A nanobody on the HTH arsR-type domain of an archaeal protein: design review

The surface covered by this binder is a mostly helical face of the target, with a greasy strip of phenylalanine, leucine and isoleucine at its center. Charged residues ring that strip: lysines and arginines on most sides, one glutamate beside it, and a basic loop at one edge. The target is the HTH arsR-type domain-containing protein from an unclassified archaeon; domains of this family typically bind DNA. No assay was run: the structures, the contacts and every effect on binding come from computation, not measurement.

Target sequence: MLGLDLYNVDEQKKFLKELDMLECLTQKRIEIIRAIASSQPKSIRALSRLLERNIKNVFEDLLLLERNNFISFHEEGKNRQPIIRVRKIVFYFNNKGGEHGGQG

The binder is a nanobody, numbered here sequentially along the chain rather than by an antibody scheme.

Starting binder sequence: EVQLLESGGGLVQPGGSLRLSCAASGRLDDLIGMAWFRQAPGKERELVSEILGSGHKLYADSVKGRFTISRDNSKNTLYLQMNSLKPEDTAVYYCNAIILRGDNTVNYWGQGTLVTVSS

Predicted starting complex, target first:
Amino acid sequence: MLGLDLYNVDEQKKFLKELDMLECLTQKRIEIIRAIASSQPKSIRALSRLLERNIKNVFEDLLLLERNNFISFHEEGKNRQPIIRVRKIVFYFNNKGGEHGGQG
Amino acid sequence: EVQLLESGGGLVQPGGSLRLSCAASGRLDDLIGMAWFRQAPGKERELVSEILGSGHKLYADSVKGRFTISRDNSKNTLYLQMNSLKPEDTAVYYCNAIILRGDNTVNYWGQGTLVTVSS
């Protein structure tokens, strides 16, 4: 049986955590990930110039990405370099522990 | 410079509630976010919750549904409403502010307020 069982509290909590991760990946935050992966900017200022975005907003997006474990920061002299920490994201939409018998 | 002063900690029984406050003063221009961290004896300091300038809120898994972060911008005060407290929540709670200075961030920390959850 494949699907989400919303009556299973443990599986519901796991699904909600996965939705939080998906909400983090907005178009602008995906652009940040692409820019880091392709150009490996040495600082957040360099990243903000590459993206042509306000540096404060780039910092906010980077913090959200870091809290969700998509990136980390490496100290590079006086600069903080964003580093990709995720190479692959796999989502399985398969509810194995449901209590909802007879659901087809 | 920024000064952060936490208050509202204390002794509470399991299942009880507390509201922490953090009064921020000084140069708060270019604030990126504010957060609550906690540190239990013998453990590393961990993020409990944060609120960014855009209004995005983040919670540690261990406190989701029990804790609520909020900020009163008119008073430059950060709050943490802690409900359904457990002994595992016992820690010193620290207020943190992340501010953009030039091309880098600077973190400011308060001195902490102790929360003890014990019967």

In the starting model, the binder's Leu52 and Leu58 (CDR2) and Leu100 (CDR3) cover the target's greasy strip, reaching Phe59, Leu64 and neighboring side chains. Ser54 in CDR2 hydrogen-bonds to the target's Glu60 through both backbone and side chain. In CDR3, Asp103 pairs with the target's Arg45, while Asn104 and Thr105 reach the basic loop around Lys78 and Arg80. This design is the first current lead, and each mutant below is compared with whichever lead stands at that point.

1. The first mutant carries L100D, in CDR3. It scores far below the current lead, which stays unchanged. Leu100 lies against the target's Lys56 and Phe59; with Asp100 the model no longer places the binder with any confidence, so there are no new contacts to read. A likely reason is that a charged carboxylate is a poor replacement for a greasy side chain beside Phe59, even with a lysine nearby.

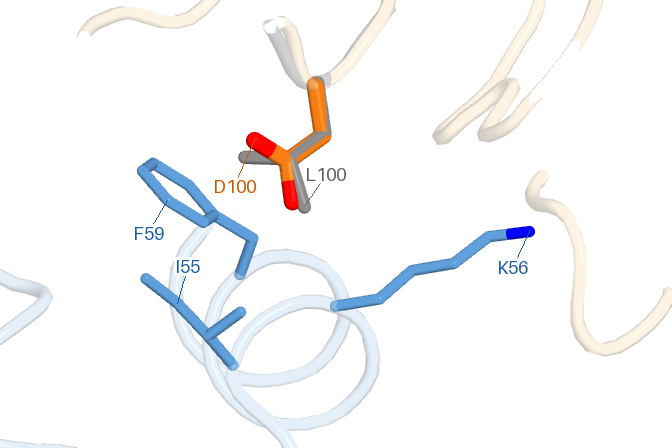
Close-up of L100D, laid onto the earlier design's pose, with the old side chain gray, the new one orange and the target's Ile55, Lys56 and Phe59 blue. The close-ups each come from a single predicted structure, whose polar contacts are dashed; only those that persist from model to model count as bonds in the text.

2. Next comes T105G, near the end of CDR3. This mutant scores above the current lead and replaces it. Thr105 touches the target's Phe59 and hydrogen-bonds to Arg80; Gly105 keeps only slight contact there. Elsewhere in the loop, though, the binder's Ile98 now rests on Phe59 and Leu63, and the backbone of Gly102 hydrogen-bonds to Arg45. Perhaps the smaller residue lets the rest of CDR3 settle closer to the target.

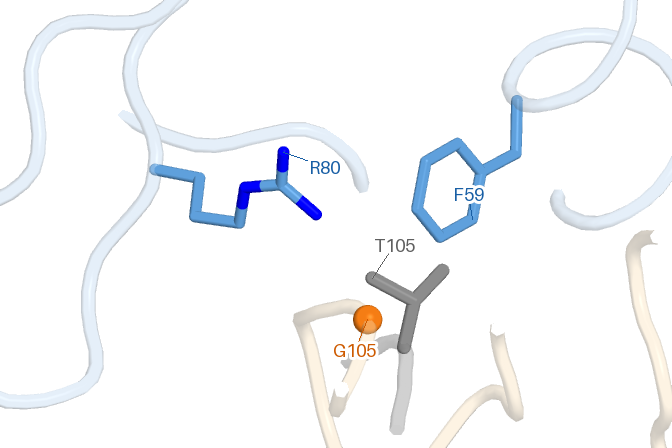
Close-up of T105G, with the target's Phe59 and Arg80.

3. The change L52S, in CDR2, scores below the current lead, so Leu52 is kept. Leu52 sits on the target's Glu60 and Leu64, whereas Ser52 makes no lasting contact. The backbone hydrogen bonds from Gly53 and Ser54 to Glu60 also disappear. Serine is small and polar, and it probably cannot fill the greasy space that leucine occupies.

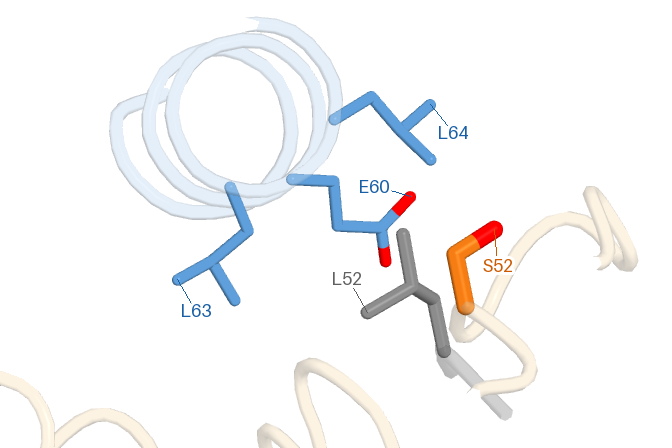
Close-up of L52S, with the target's Glu60, Leu63 and Leu64.

4. In CDR1, the mutant D30P scores level with the current lead and is not carried forward. Asp30 only grazes the target's Lys56 in this lead, and Pro30 lies more fully against it. At the same time, the backbone hydrogen bond from Gly53 to Glu60 is lost. The gain and the loss may offset each other, though the contacts alone cannot settle that.

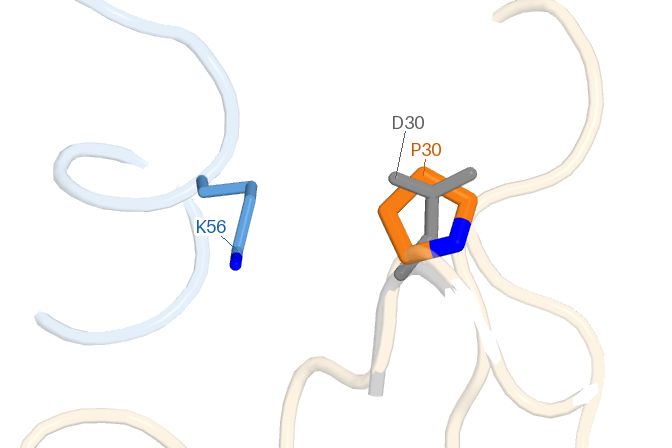
Close-up of D30P, with the target's Lys56.

5. S54P is a change in CDR2, and it scores below the current lead, which stands. Ser54 holds the target's Glu60 with a backbone and a side-chain hydrogen bond; Pro54 merely brushes it. Leu52 shifts from Glu60 toward Leu63, and Gly53 loses its backbone bond to Glu60. The plainest inference is that proline, with no hydroxyl and a backbone poorly suited to hydrogen bonding, cannot replace serine's polar hold on the glutamate.

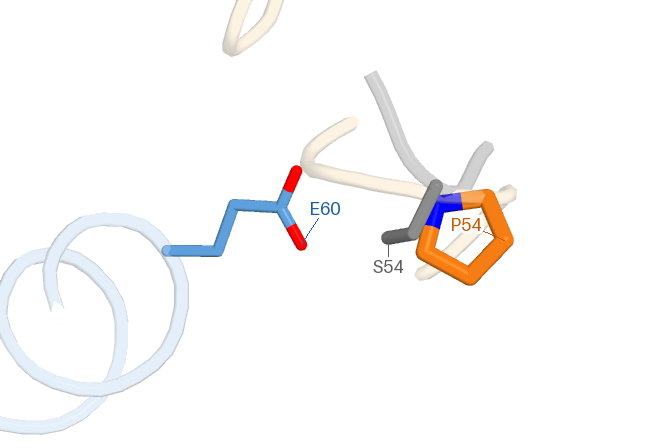
Close-up of S54P, with the target's Glu60.

6. With N104D, in CDR3, the mutant scores above the current lead and becomes the new one. Asn104 lies along the target's Asn79 and Arg80, its side chain hydrogen-bonding to the backbone of Lys78 and Arg80. Asp104 gives up the bond to Lys78 but keeps the one to Arg80 and adds a salt bridge with that arginine. A negative charge facing a basic loop is the likely benefit, and it appears to outweigh the loss of Leu100's contact with Phe59.

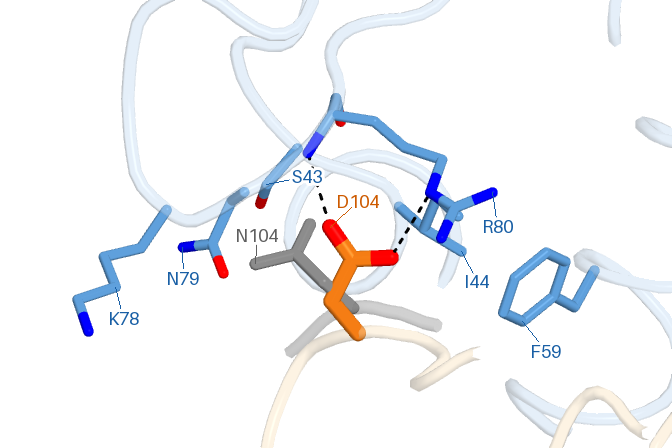
Close-up of N104D, with the target's Ser43, Ile44, Phe59, Lys78, Asn79 and Arg80.

7. The mutant L52G returns to the center of CDR2 and scores below the current lead, so leucine stays. Where Leu52 covers the target's Glu60 and Leu64, Gly52 leaves only a faint touch on Glu60. Nearby, Ile32 moves from Lys56 to Glu60, and Ile98 lets go of Phe59. Glycine has no side chain to cover the strip, which probably accounts for the drop.

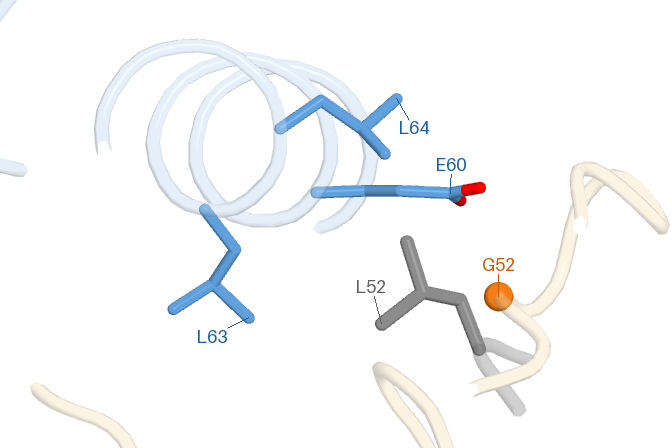
Close-up of L52G, with the target's Glu60, Leu63 and Leu64.

8. G105Y puts a large aromatic ring at the CDR3 position that now holds glycine. It scores below the current lead and is dropped. Gly105 makes a backbone hydrogen bond to the target's Arg80. Tyr105 keeps that bond and adds contact with Ile44, Phe59, Phe73 and Arg80, while the salt bridge between the binder's Asp30 and Lys56 is lost. More contact does not mean a better score here; the sheer size of the ring may strain the fit of the loop.

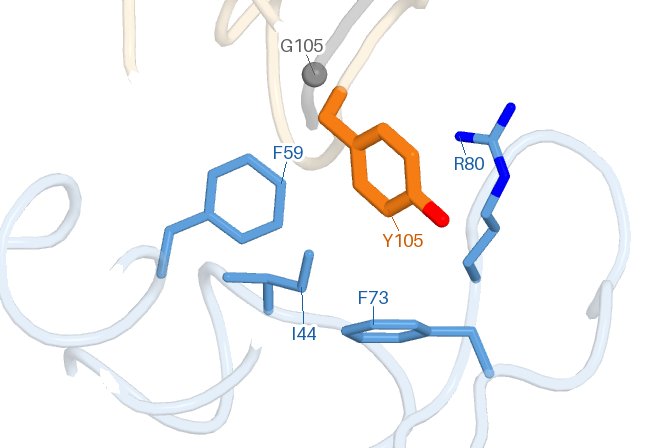
Close-up of G105Y, with the target's Ile44, Phe59, Phe73 and Arg80.

9. At Ser54 in CDR2, the change S54H yields a mutant that scores below the current lead, and serine remains. His54 still makes the backbone hydrogen bond to the target's Glu60, but its side chain now bonds to Asn57 instead of Glu60, and it lies against both residues. The compact hydroxyl of serine seems to suit this spot better than a bulky ring, even one that can also hydrogen-bond.

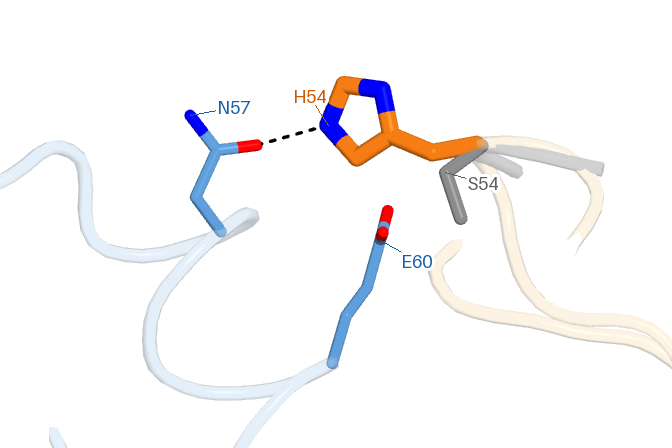
Close-up of S54H, with the target's Asn57 and Glu60.

10. H56Y, also in CDR2, scores about the same as the current lead, which is retained. His56 rests on the target's Leu64, and Tyr56 does likewise, with no other contact changed. Both side chains are flat rings that can lie against a leucine, which fits the even result.

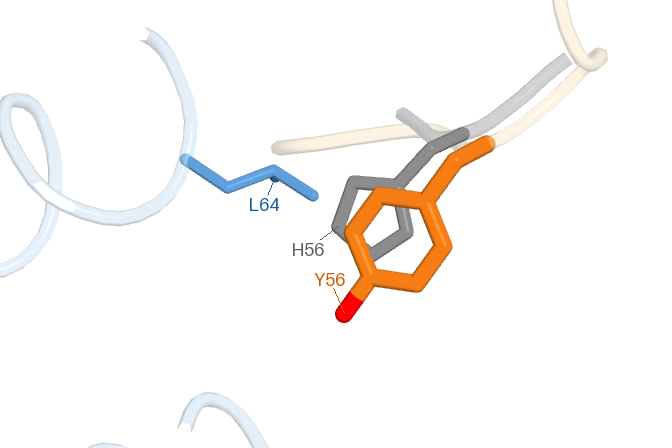
Close-up of H56Y, with the target's Leu64.

11. Another change at Leu52 is L52D, and this mutant scores far below the current lead. Leucine stays. Its contacts with the target's Glu60 and Leu64 have no counterpart to compare, because the model cannot settle on a placement for the Asp52 binder. An acidic side chain here would face both a greasy leucine and the like charge of Glu60, a plausible cause of so large a drop.

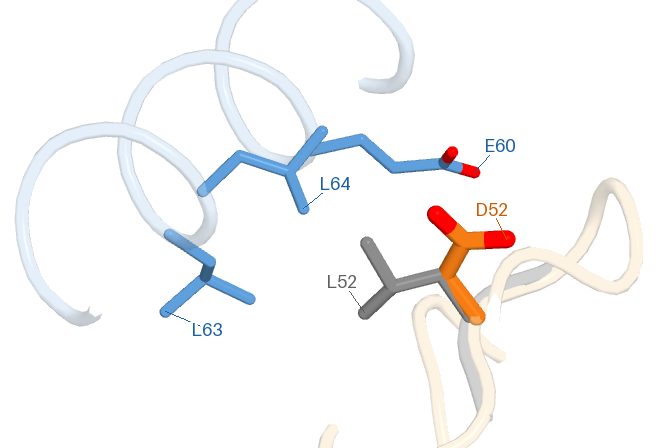
Close-up of L52D, laid onto the earlier design's pose, with the target's Glu60, Leu63 and Leu64.

12. In CDR3, I98V trims one carbon from a greasy side chain. The mutant scores below the current lead, and isoleucine is kept. Ile98 touches both Phe59 and Leu63 of the target; Val98 still reaches Phe59 but no longer Leu63. The shorter side chain probably leaves part of the strip uncovered.

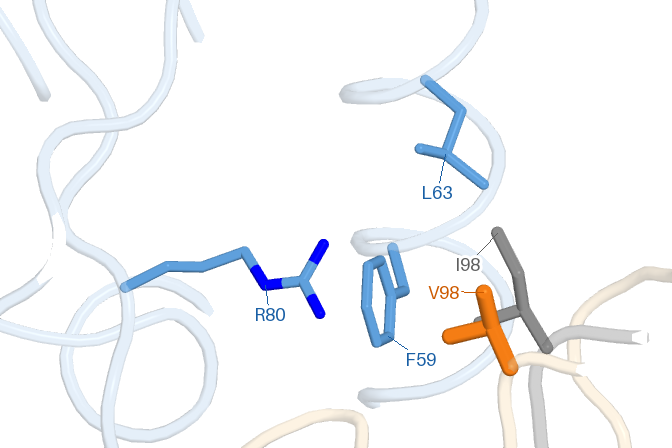
Close-up of I98V, with the target's Phe59, Leu63 and Arg80.

13. L52K places a long, positively charged side chain at the center of CDR2. It scores far below the current lead, so Leu52 holds its place. Again the leucine's contacts with Glu60 and Leu64 give way to a model with no trustworthy placement. Lysine could in principle pair with the target's Glu60, but its charge is a poor match for the leucines alongside, and Arg67 nearby carries the same charge.

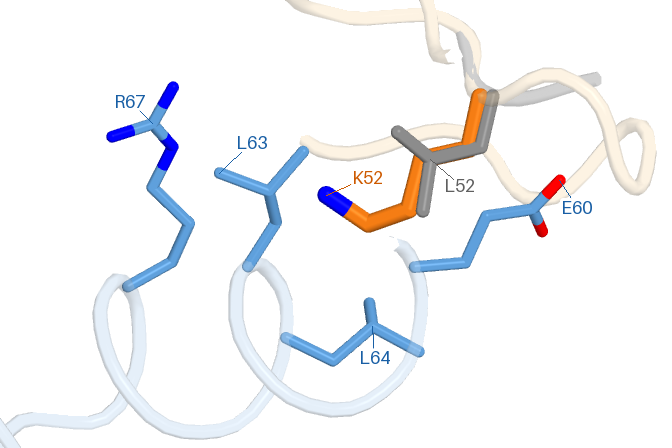
Close-up of L52K, laid onto the earlier design's pose, with the target's Glu60, Leu63, Leu64 and Arg67.

14. The mutant D30G, in CDR1, scores on a par with the current lead and is not adopted. In this lead Asp30 forms a salt bridge with the target's Lys56, while Gly30 barely reaches that lysine. Leu100 regains contact with Phe59. Losing the charge pair costs little in the prediction, possibly because it sits at the rim of the interface, where water can also satisfy both charges.

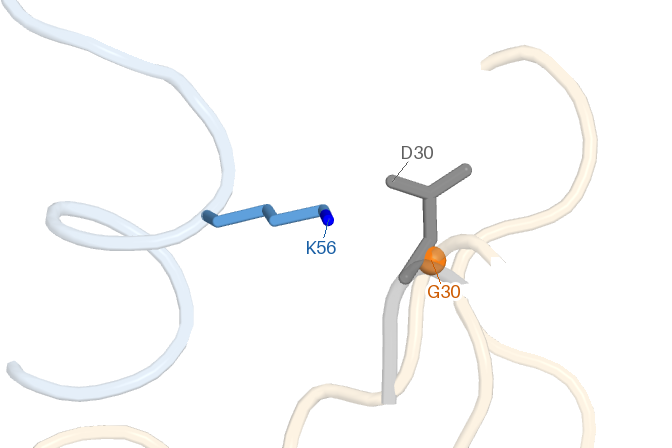
Close-up of D30G, with the target's Lys56.

15. D30E lengthens the same acidic side chain by one carbon. This mutant, too, scores level with the current lead, and Asp30 remains. Glu30 makes the same salt bridge with the target's Lys56 that Asp30 does. With charge and partner both preserved, little difference is to be expected.

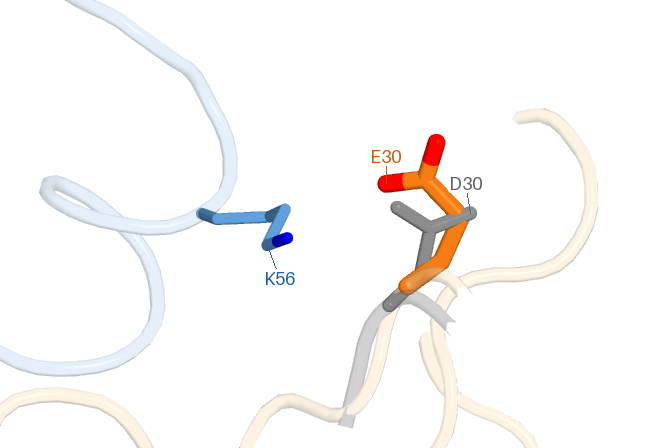
Close-up of D30E, with the target's Lys56.

16. G105R brings a long basic side chain to the end of CDR3, and it scores far below the current lead, which keeps Gly105. The glycine's backbone hydrogen bond to the target's Arg80 is gone. Arg105 lies on Phe59 and Phe73 and pairs with Glu66, yet it also sits close to Arg80, and Asp104 loses its hydrogen bond to the backbone of that residue. Repulsion between the two arginines, added to the bulk, is a reasonable explanation.

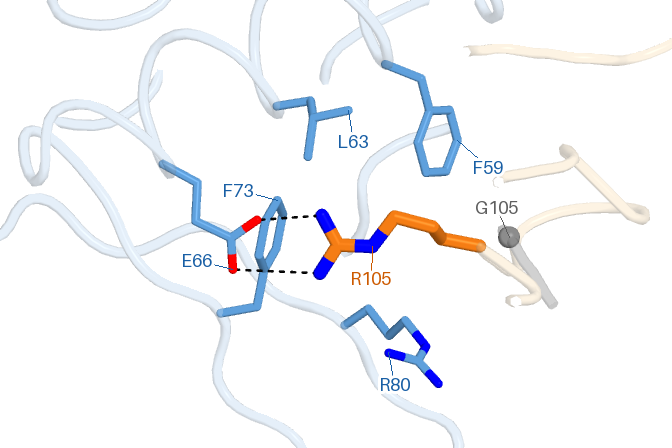
Close-up of G105R, with the target's Phe59, Leu63, Glu66, Phe73 and Arg80.

17. With G102S, still in CDR3, the mutant scores about even with the current lead, and glycine is retained. Gly102 hydrogen-bonds to the target's Arg45 through its backbone, and Ser102 does the same. Leu100 also touches Phe59 again. Since the key bond belongs to the backbone, a small added side chain would be expected to matter little.

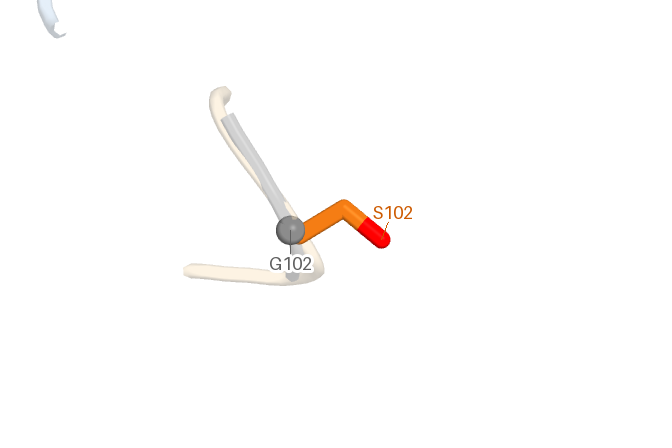
Close-up of G102S, where no target residue is close enough to be drawn.

18. G33S adds a small hydroxyl-bearing side chain in CDR1. It scores above the current lead and takes its place. Gly33 has no lasting contact with the target, and Ser33 only grazes Leu63. Leu100 regains contact with Phe59, but the same contact returns in D30G and G102S without any gain. The modelled contacts therefore do not explain this improvement.

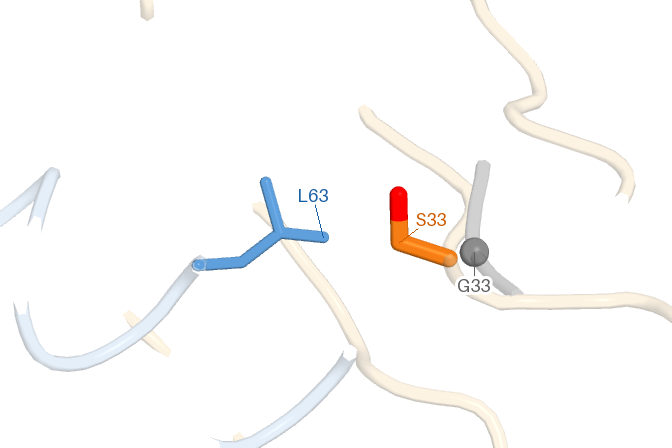
Close-up of G33S, with the target's Leu63.

19. S33N tests a larger polar side chain at that same CDR1 position. The mutant scores below the current lead, so Ser33 stays. Asn33 lies more fully against the target's Leu63 than Ser33 does, yet the prediction worsens. An amide pressed against a leucine is a poor match in polarity, and the extra size may also count against it.

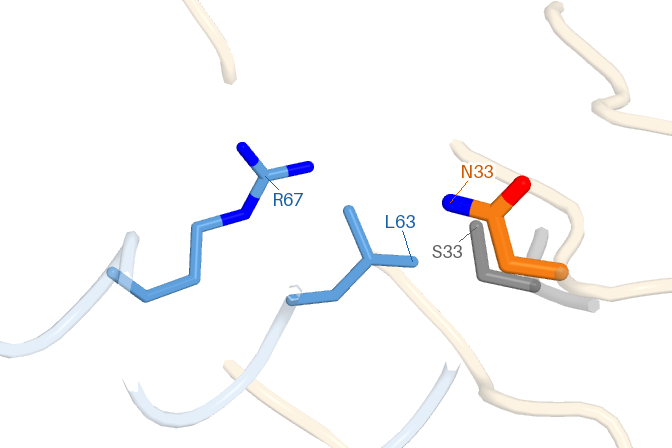
Close-up of S33N, with the target's Leu63 and Arg67.

The best design overall is therefore the lead set by G33S, which also carries T105G and N104D. It scores far above the starting design, though confidence in its modelled interface is only moderate.

Final binder sequence: EVQLLESGGGLVQPGGSLRLSCAASGRLDDLISMAWFRQAPGKERELVSEILGSGHKLYADSVKGRFTISRDNSKNTLYLQMNSLKPEDTAVYYCNAIILRGDDGVNYWGQGTLVTVSS

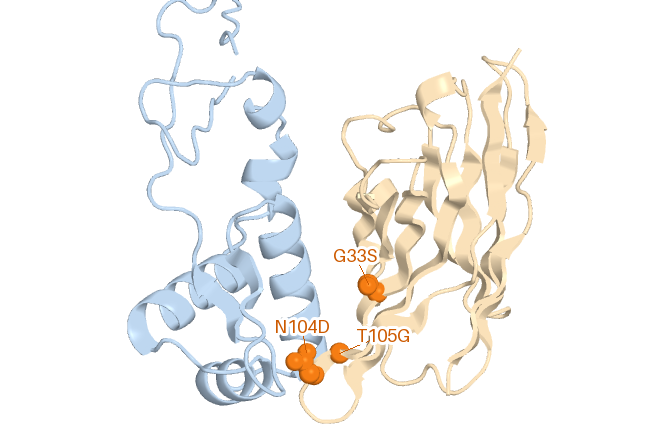
The whole final complex, with the target pale blue, the binder pale orange, and the side chains that differ from the start shown as orange spheres.

What this target wants from a binder, as far as the predictions go, is a greasy center with well-placed polar contacts around it. They favor leucine at position 52, against the target's Glu60, Leu63 and Leu64: serine and glycine there score lower, and aspartate and lysine far lower. They also favor keeping Ile98 and Leu100 over Phe59 and its neighbors, since even the small trim to valine at 98 costs something and an acid at 100 costs a great deal.

Around that center, the predictions favor serine at 54, where its backbone and side chain both hold the target's Glu60; neither proline nor histidine matches it. At 104 they favor aspartate, whose charge suits Arg80 in the basic loop. At 105 they favor glycine over threonine, tyrosine and arginine, so bulk is best avoided there, and added positive charge beside Arg80 most of all. Serine at 33 scores above both glycine and asparagine, for reasons the contacts leave open.

Other positions look tolerant. Proline, glycine and glutamate at 30 all score level with aspartate, so the salt bridge to Lys56 appears optional. Tyrosine can stand in for histidine at 56, and serine for glycine at 102. Leu58, which lies on the target's Leu64 and Arg67, and Asp103, which pairs with Arg45, are part of the final interface but were never varied, so their importance is an inference from contacts alone.